# Designing a minibinder for a xylose isomerase-like TIM barrel

An exposed phenylalanine projects from a helix of our target, a bacterial protein with a xylose isomerase-like TIM barrel domain. The starting design, a 65-residue minibinder, lays two helices across this ring and its surroundings. All structures here are modelled, and every reported effect comes from a computed assessment of the interface, not from measurement.

Target: MIKLATMTSVCPDWTLDEVIDGMKRHGYTGLEPRAGWGHASGIELDMSASDRDALRSRLEGEGLEICCIATGAQFATVEQEELEKTIAEANAGIDLAGDLGAPYVRTFGGARGGGEFNGIVHRTAEAYKQVMDHAAERNVTVLFETHDEWCVSAQVRAVVERVSHPNLRVLWDLMHPQRFMERPAETMATIGHLTAHLHAHDGLYDTPEGRITTVGLGEGTIDHETPLRLLNEWGFDGYFSLEVIHAVGSEHDADGVLAQYAEGFKKILLNLGDPLRQQ

Starting binder: GMTDLEVLERMYSVHSARLDMFKAKFERLKRQGAPKENIEYVEREVKETRAFVEQLRREIEKARQ

Structure prediction before any mutation:
Amino acid sequence: MIKLATMTSVCPDWTLDEVIDGMKRHGYTGLEPRAGWGHASGIELDMSASDRDALRSRLEGEGLEICCIATGAQFATVEQEELEKTIAEANAGIDLAGDLGAPYVRTFGGARGGGEFNGIVHRTAEAYKQVMDHAAERNVTVLFETHDEWCVSAQVRAVVERVSHPNLRVLWDLMHPQRFMERPAETMATIGHLTAHLHAHDGLYDTPEGRITTVGLGEGTIDHETPLRLLNEWGFDGYFSLEVIHAVGSEHDADGVLAQYAEGFKKILLNLGDPLRQQ
Amino acid sequence: GMTDLEVLERMYSVHSARLDMFKAKFERLKRQGAPKENIEYVEREVKETRAFVEQLRREIEKARQ
Repeated sequence: MIKLATMTSVCPDWTLDEVIDGMKRHGYTGLEPRAGWGHASGIELDMSASDRDALRSRLEGEGLEICCIATGAQFATVEQEELEKTIAEANAGIDLAGDLGAPYVRTFGGARGGGEFNGIVHRTAEAYKQVMDHAAERNVTVLFETHDEWCVSAQVRAVVERVSHPNLRVLWDLMHPQRFMERPAETMATIGHLTAHLHAHDGLYDTPEGRITTVGLGEGTIDHETPLRLLNEWGFDGYFSLEVIHAVGSEHDADGVLAQYAEGFKKILLNLGDPLRQQ
Repeated sequence: GMTDLEVLERMYSVHSARLDMFKAKFERLKRQGAPKENIEYVEREVKETRAFVEQLRREIEKARQ
């Protein structure tokens, strides 16, 4: 059964207590901290060992779990200094995930850089290889997200296959391949078997600047039902993680977004022919 | 797994569809009298996407040899 999670980006100004209360109020069981963005919940790459232990114990006691640590690490970088920073950030994320009992760390490709496409794939794969031993030691899987210049699922798959390591898998963001005119069935056929975690938000993506206008689940143009149907039939039992992003300190309705996405997610599951009766 | 050629062909197909979308958007914004900066943005996207599609086409030809 596909489970429901939220990123801390929905509620960047909420304390940990407020995040936990909101999750319980709306039926979220997974939390995906966005580490490196200064969210008020305080789940960051520099947390002390004792704070990590306390957080893990707290969430277990609430029947909640950290499902993924979302870092900003970008592995397609061509600059050696930036690559060193990316590796350091990813390793810190791997350590945080390992300490918190989280199975995944999200990473990006980032800007592709110049050169032939296959050369870019090889360079990116070599960069990912540099964190695979550490990921394996911590029993953490690094996820390459279909995002930024890497929205075509075949190119993400090409990197994962060249690394050829059990601790590198895919995070399928349900919006971004569709923004690149890739149909959900194509994405499923390409990376479904490599997918460990999902990001989801709905939006209107045909704007003059190419910006995504975030809307409620089911209110935009992104098809969430087809990929969830295909993944469910495949036996995927990971998280649908809500990725609505509010700026720290902005006016926003975090609780309303959590409520709306939880209701929308339950409606999609009902449509898949999962248990229709909520007790 | 996917071969290098299969990956390139998928990239080409997807970005060709995006190029068509940007070309249609460019024509629509011109007809509607949209602000100049919006038209210029889309024109830049057309140019950049066309260049990338052409790069992918050349790489596909090399891979088929």

Each variant is compared with its parent, the best design so far. Mutations always belong to the binder.

## M2N, R28Y, K62H

Q: What happens when a methionine and two positive side chains are replaced?

A: The variant is predicted to impair binding severely, and no reliable pose emerges. In the parent, Met2 touches target Ala154 and Arg157, while Arg28 and Lys62 form salt bridges with target Asp206 and Glu116. No single loss can be blamed.

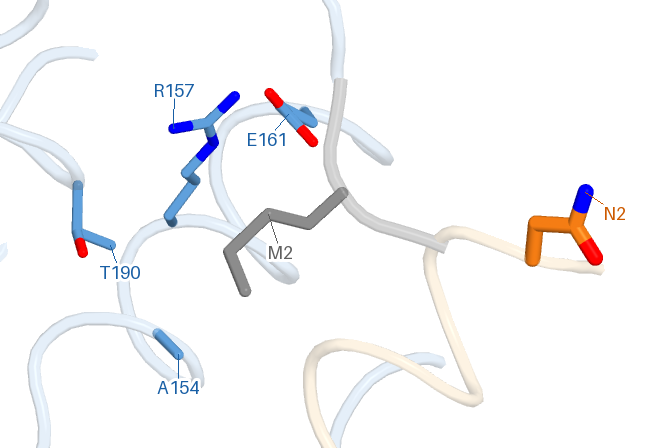
M2N near target Ala154, Arg157 and Glu161, overlaid on the parent's pose, with the old side chain gray, the new orange and target residues blue. Each close-up shows one of several predicted models, with close polar atoms joined by dashes; a bond that most other predictions lack is treated as absent in the text.

## D4V, L8F, N38R

Q: How does a greasier first helix fare, with an arginine added to the second?

A: Binding is predicted to diminish sharply, with no dependable placement. Valine cannot reproduce Asp4's hydrogen bond to target Asn118 or its salt bridge to Arg162. The residues facing target Phe117 and Pro208 also grow, which may contribute.

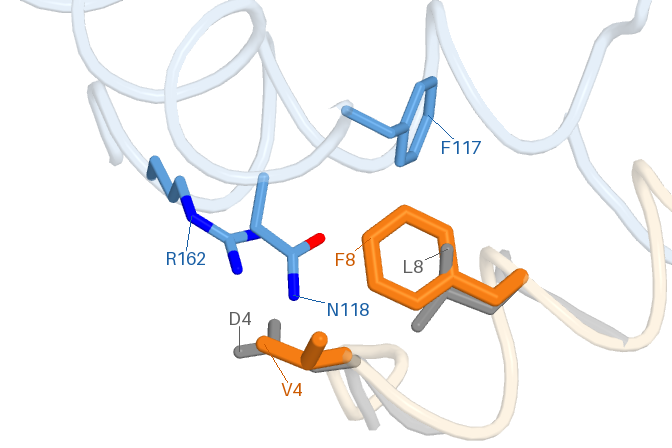
D4V and L8F near target Phe117, Asn118 and Arg162, overlaid on the parent's pose.

## R10L, H15F, N38A

Q: What if three polar residues become nonpolar?

A: This is predicted to improve binding, and becomes the parent. The binder shifts: Phe15 rests on target Val152 and Gln155, whereas histidine touched Phe180. Leu10 keeps contact with target Ala154 but gives up arginine's hydrogen bond to Thr190, and Ala38 only grazes the Pro208 loop. Burying nonpolar surface plausibly helps.

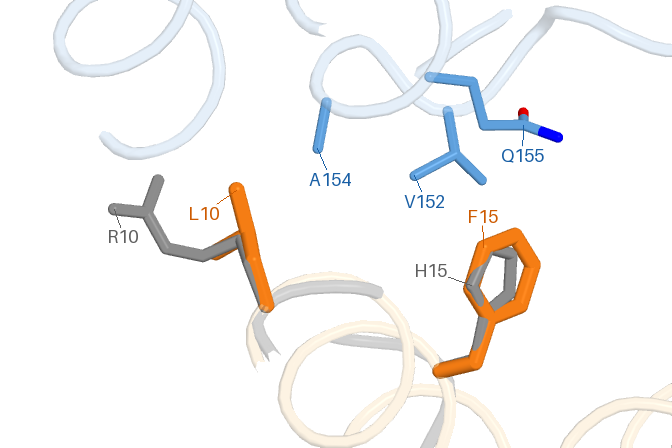
R10L and H15F beside target Val152, Ala154 and Gln155, with the old binder overlaid on the new pose.

## F15Y, R18M, M21G

Q: What comes of adding a hydroxyl, removing a charge and introducing glycine?

A: The combination is computed to be unfavorable. Tyr15 gains a hydrogen bond to target Gln155, but Met18 loses arginine's salt bridges to Glu182 and Glu186. Gly21 scarcely reaches target Met181 and may loosen the helix.

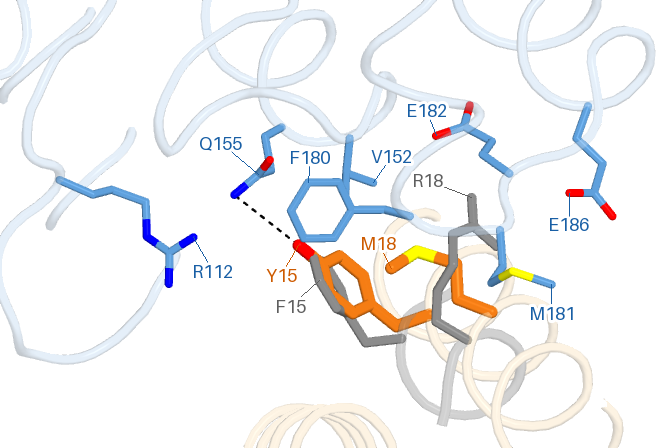
R18M and F15Y among target Val152, Gln155, Phe180, Glu182 and Glu186.

## F15H, Q55N, K62N

Q: How do smaller polar residues perform at these positions?

A: The variant is expected to be a much weaker binder. The pose moves, and His15 retains target Val152 but not Gln155. Neither asparagine holds a steady contact, so the hydrogen bond to target Gly115's backbone and the salt bridge to Glu116 disappear.

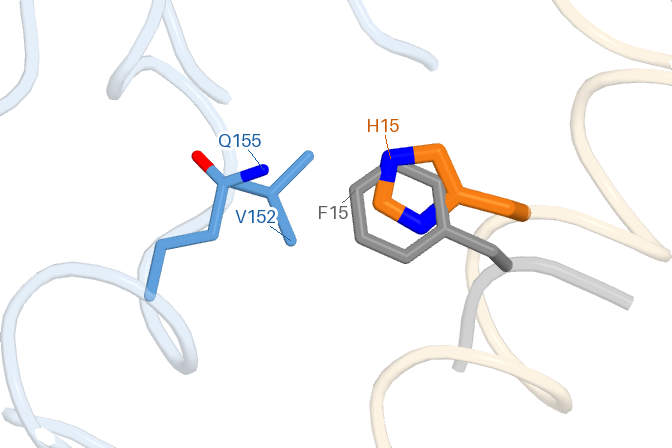
F15H beside target Val152 and Gln155.

## Y41F, F52I, Q55R

Q: What follows from reworking the second helix's face?

A: Binding is predicted to be greatly impaired. In a shifted pose, Phe41 still touches target Gly210, but Ile52 loses phenylalanine's contact with Phe117. Arg55 trades the bond to target Gly115 for a place near Arg112, where like charges probably repel.

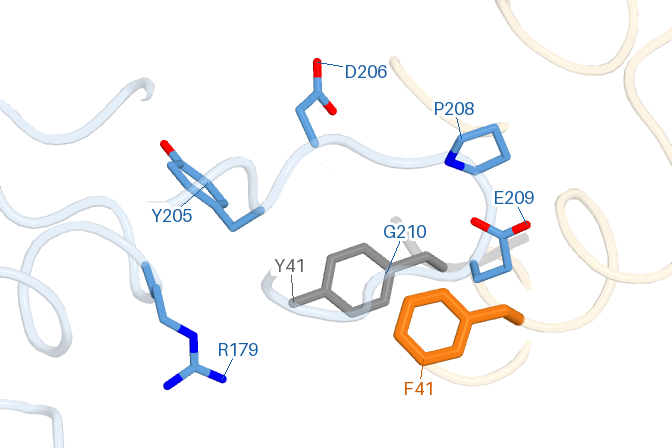
Y41F near target Pro208, Glu209 and Gly210.

## L8Y, R18K, Q55L

Q: What does swapping arginine for lysine do, alongside a new tyrosine and leucine?

A: The set is computed to be highly unfavorable, leaving the pose uncertain. Lysine keeps the charge but may not match Arg18's bonding to target Phe180's backbone, Glu182 and Glu186. Leu55 has no side-chain donor for target Gly115, and Tyr8 adds bulk where leucine met Asn118.

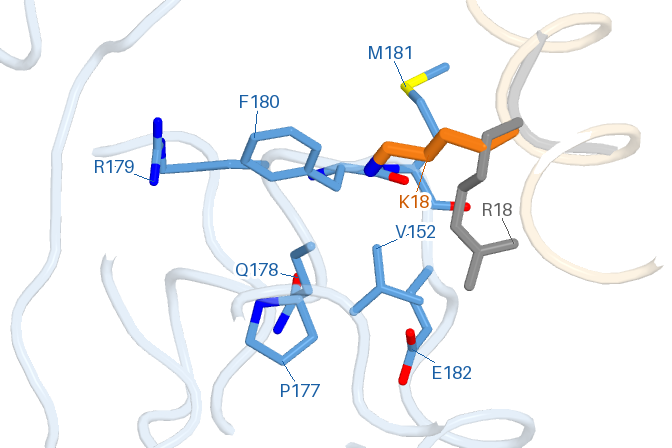
R18K near target Phe180, Met181 and Glu182, overlaid on the parent's pose.

## D4Y, E37W, A38L

Q: How does the interface respond to extra bulk at both ends?

A: A much weaker binder is expected, with no trustworthy pose. Tyrosine removes the carboxylate that engages target His122 and Arg162, while Trp37 and Leu38 might crowd the Pro208 loop.

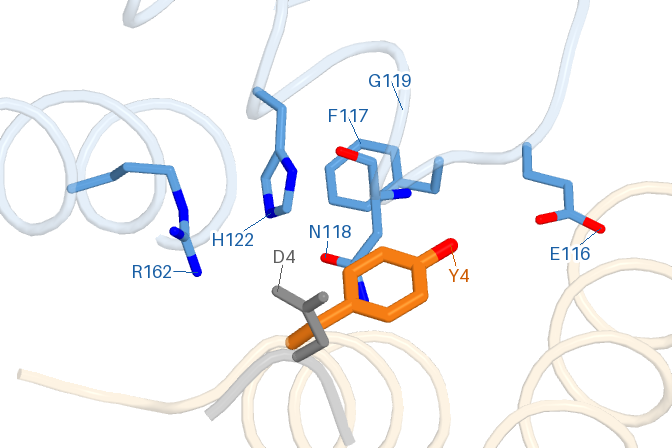
D4Y near target Asn118, His122 and Arg162, overlaid on the parent's pose.

## D4A, F52L, E59L

Q: What if two acids and a ring become aliphatic?

A: This is predicted to diminish binding greatly, and the model finds no convincing placement. Even a small replacement forfeits Asp4's polar network. Leu59 removes a negative charge near target Glu116, but also glutamate's hydrogen bond to the backbone of Phe117, the residue that binder Phe52 touches in the parent.

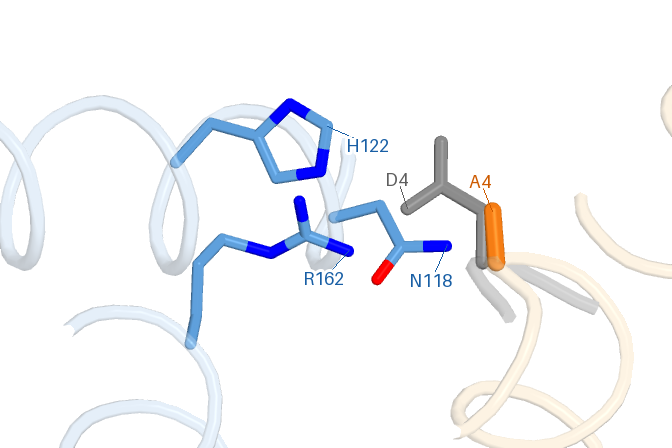
D4A near target Asn118, His122 and Arg162, overlaid on the parent's pose.

## E37I, Q55F

Q: What is the effect of two hydrophobic mutations on the second helix?

A: They are computed to be strongly unfavorable, and the pose is unresolved. Glu37 lies against target Pro208 in the parent, and Gln55 bonds to Gly115. Those contacts alone do not explain so large a drop.

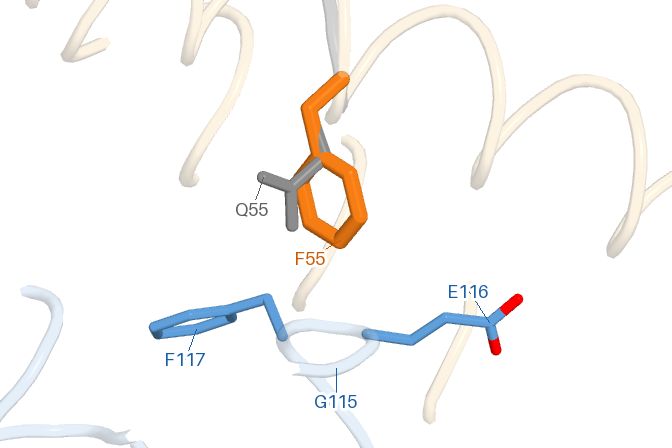
Q55F near target Gly115, Glu116 and Phe117, overlaid on the parent's pose.

## V14Y, F52D, Q55M

Q: What happens when one helix gains a ring and the other loses one?

A: The variant is predicted to boost binding and is carried forward. The pose shifts, and where valine only skimmed the target, Tyr14 contacts Val152, Met181 and Glu182 and hydrogen-bonds to Glu186. Asp52 stays against target Phe117 and adds a salt bridge to Arg112. Met55 exchanges the Gly115 bond for packing on Phe117, perhaps helped by its flexibility. None of the three is tested alone.

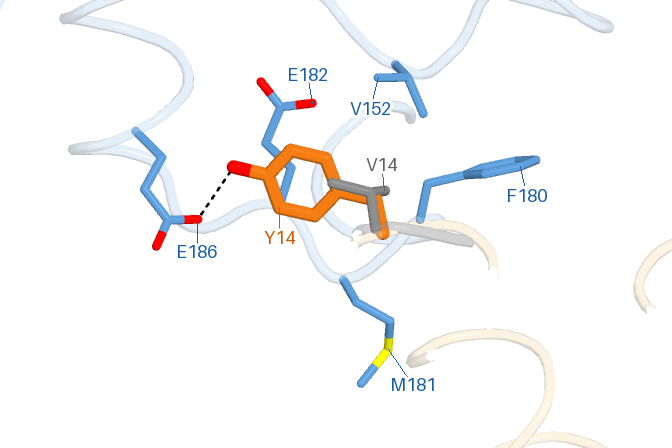
V14Y among target Val152, Met181, Glu182 and Glu186, with the old binder overlaid on the new pose.

## Y14R, A17Y, R18L

Q: What results from moving the ring and the arginine along the helix?

A: The rearrangement is predicted to impair binding markedly. Arg14 forms a salt bridge with target Glu182 but loses tyrosine's Met181 contact and Glu186 hydrogen bond. Tyr17 touches target Met181, as alanine did. Leu18 cannot make arginine's bond, which in this parent reaches the backbone of target Arg179.

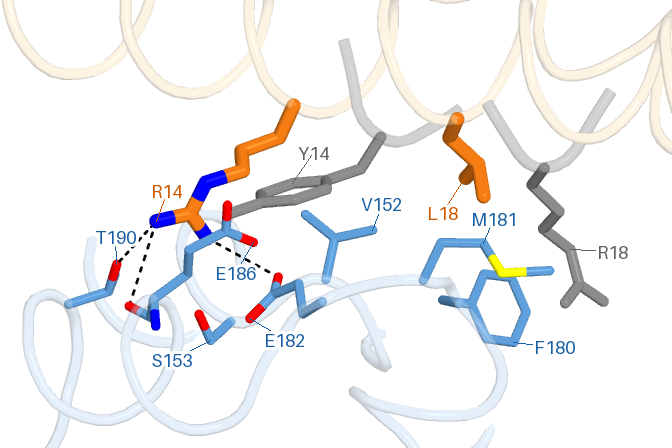
Y14R and R18L near target Val152, Phe180, Glu182 and Glu186.

## L10W, A38L, Y41L

Q: How do a tryptophan and two leucines fare?

A: Binding is predicted to diminish substantially. Trp10 extends beyond target Ala154 to Arg157 and Thr190, but the binder moves. Leu38 loses alanine's contact with target Glu209, and Leu41 meets Pro208 instead of Gly210 and Arg211. More contact at one position need not mean a better overall fit.

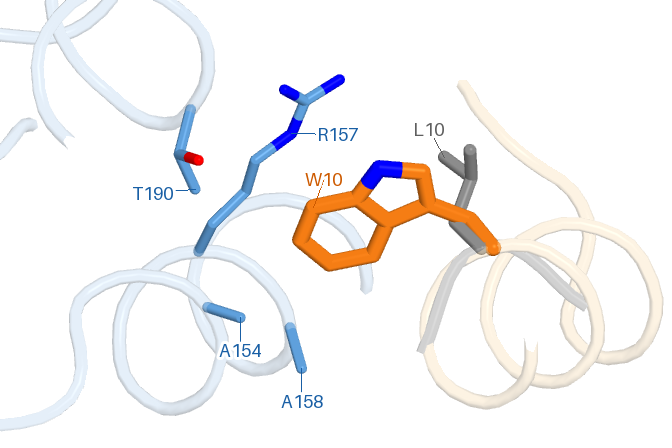
L10W beside target Ala154, Arg157 and Thr190, with the old binder overlaid on the new pose.

## G1M, R18K, D52Q

Q: What do a new N-terminal side chain and two polar swaps bring?

A: This variant is expected to be a far weaker binder. Met1 reaches target Glu161, but Lys18 keeps only the Phe180 contact, without the bond to Arg179's backbone. Neutral Gln52 loses the salt bridge to target Arg112, and Met55 slips off Phe117.

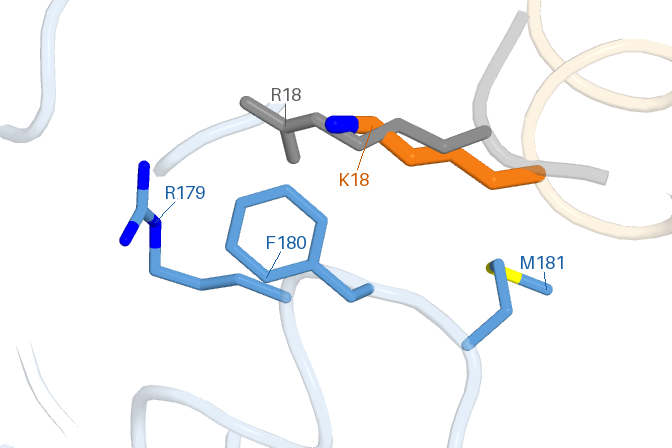
R18K beside target Arg179, Phe180 and Met181.

## V7S, M21A

Q: What if two first-helix side chains shrink?

A: The pair is computed to be favorable and gives a new parent. Ser7 only brushes target Ala158, where valine packed on both Ala154 and Ala158, and Ala21 still touches Met181. As the binder shifts, Asp4 regains a hydrogen bond to target His122 and Met11 reaches Val121. Smaller residues may let the helix settle more comfortably.

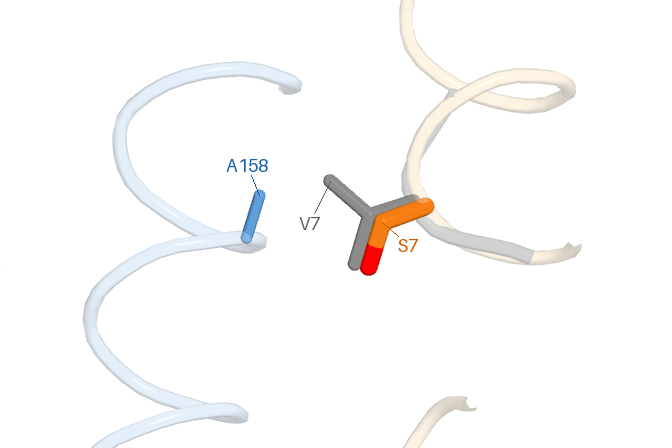
V7S beside target Ala158, with the old binder overlaid on the new pose.

## R28E, K62E, A63M

Q: What do two charge reversals and a methionine do?

A: Predicted binding is essentially unchanged, so the parent stays. Position 28 has no lasting contact before or after, and Met63 grazes target Asn118. Glu62 replaces a salt bridge to target Glu116 with a like-charge approach, and Lys25 loses its bridge to Asp206, suggesting these outer pairings matter little here.

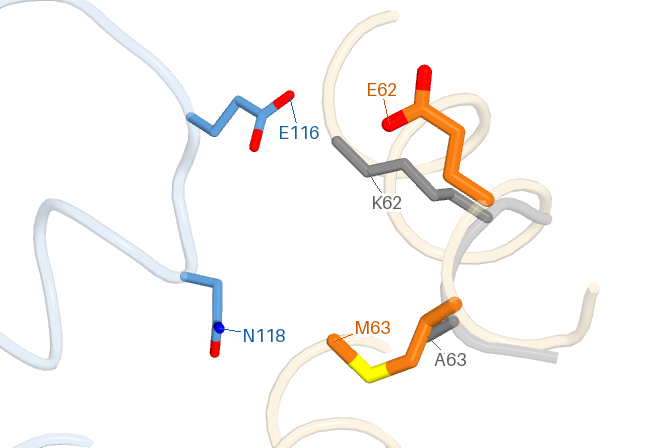
K62E and A63M near target Glu116 and Asn118.

## The resulting design

The best design carries V7S, R10L, V14Y, H15F, M21A, N38A, F52D and Q55M. It is expected to be a much stronger binder than the start, and its interface is modelled with confidence.

Final binder: GMTDLESLELMYSYFSARLDAFKAKFERLKRQGAPKEAIEYVEREVKETRADVEMLRREIEKARQ

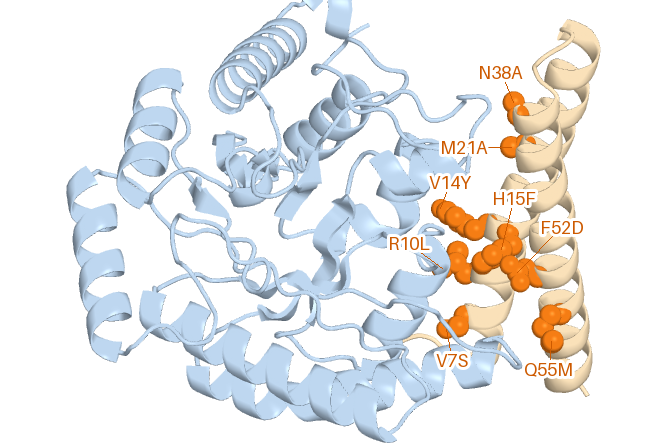
The final complex, with the target pale blue, the binder pale orange and side chains that differ from the start as orange spheres.

## What this target wants

The predictions favor surrounding target Phe117 with nonpolar side chains: binder Met11, Phe15, Met55 and Leu56. Leu10 covers target Ala154, Phe22 meets Phe180 and Met181, and Tyr14 supplies both a ring and a hydrogen bond at Glu186. Small residues suit positions 7, 21 and 38, though the variant with glycine at 21 fares worse.

Around this core, the predictions favor aspartate at 4 for target His122 and Arg162, aspartate at 52 for Arg112, and glutamate at 59 for the backbone of Phe117 and Asn118. Arginine is preferred at 18, against target Val152 and Phe180.

They argue against replacing Asp4 or Arg18, adding polarity at 15, enlarging 38, or placing a positive charge near target Arg112. Because mutations always come in groups, each preference remains an inference.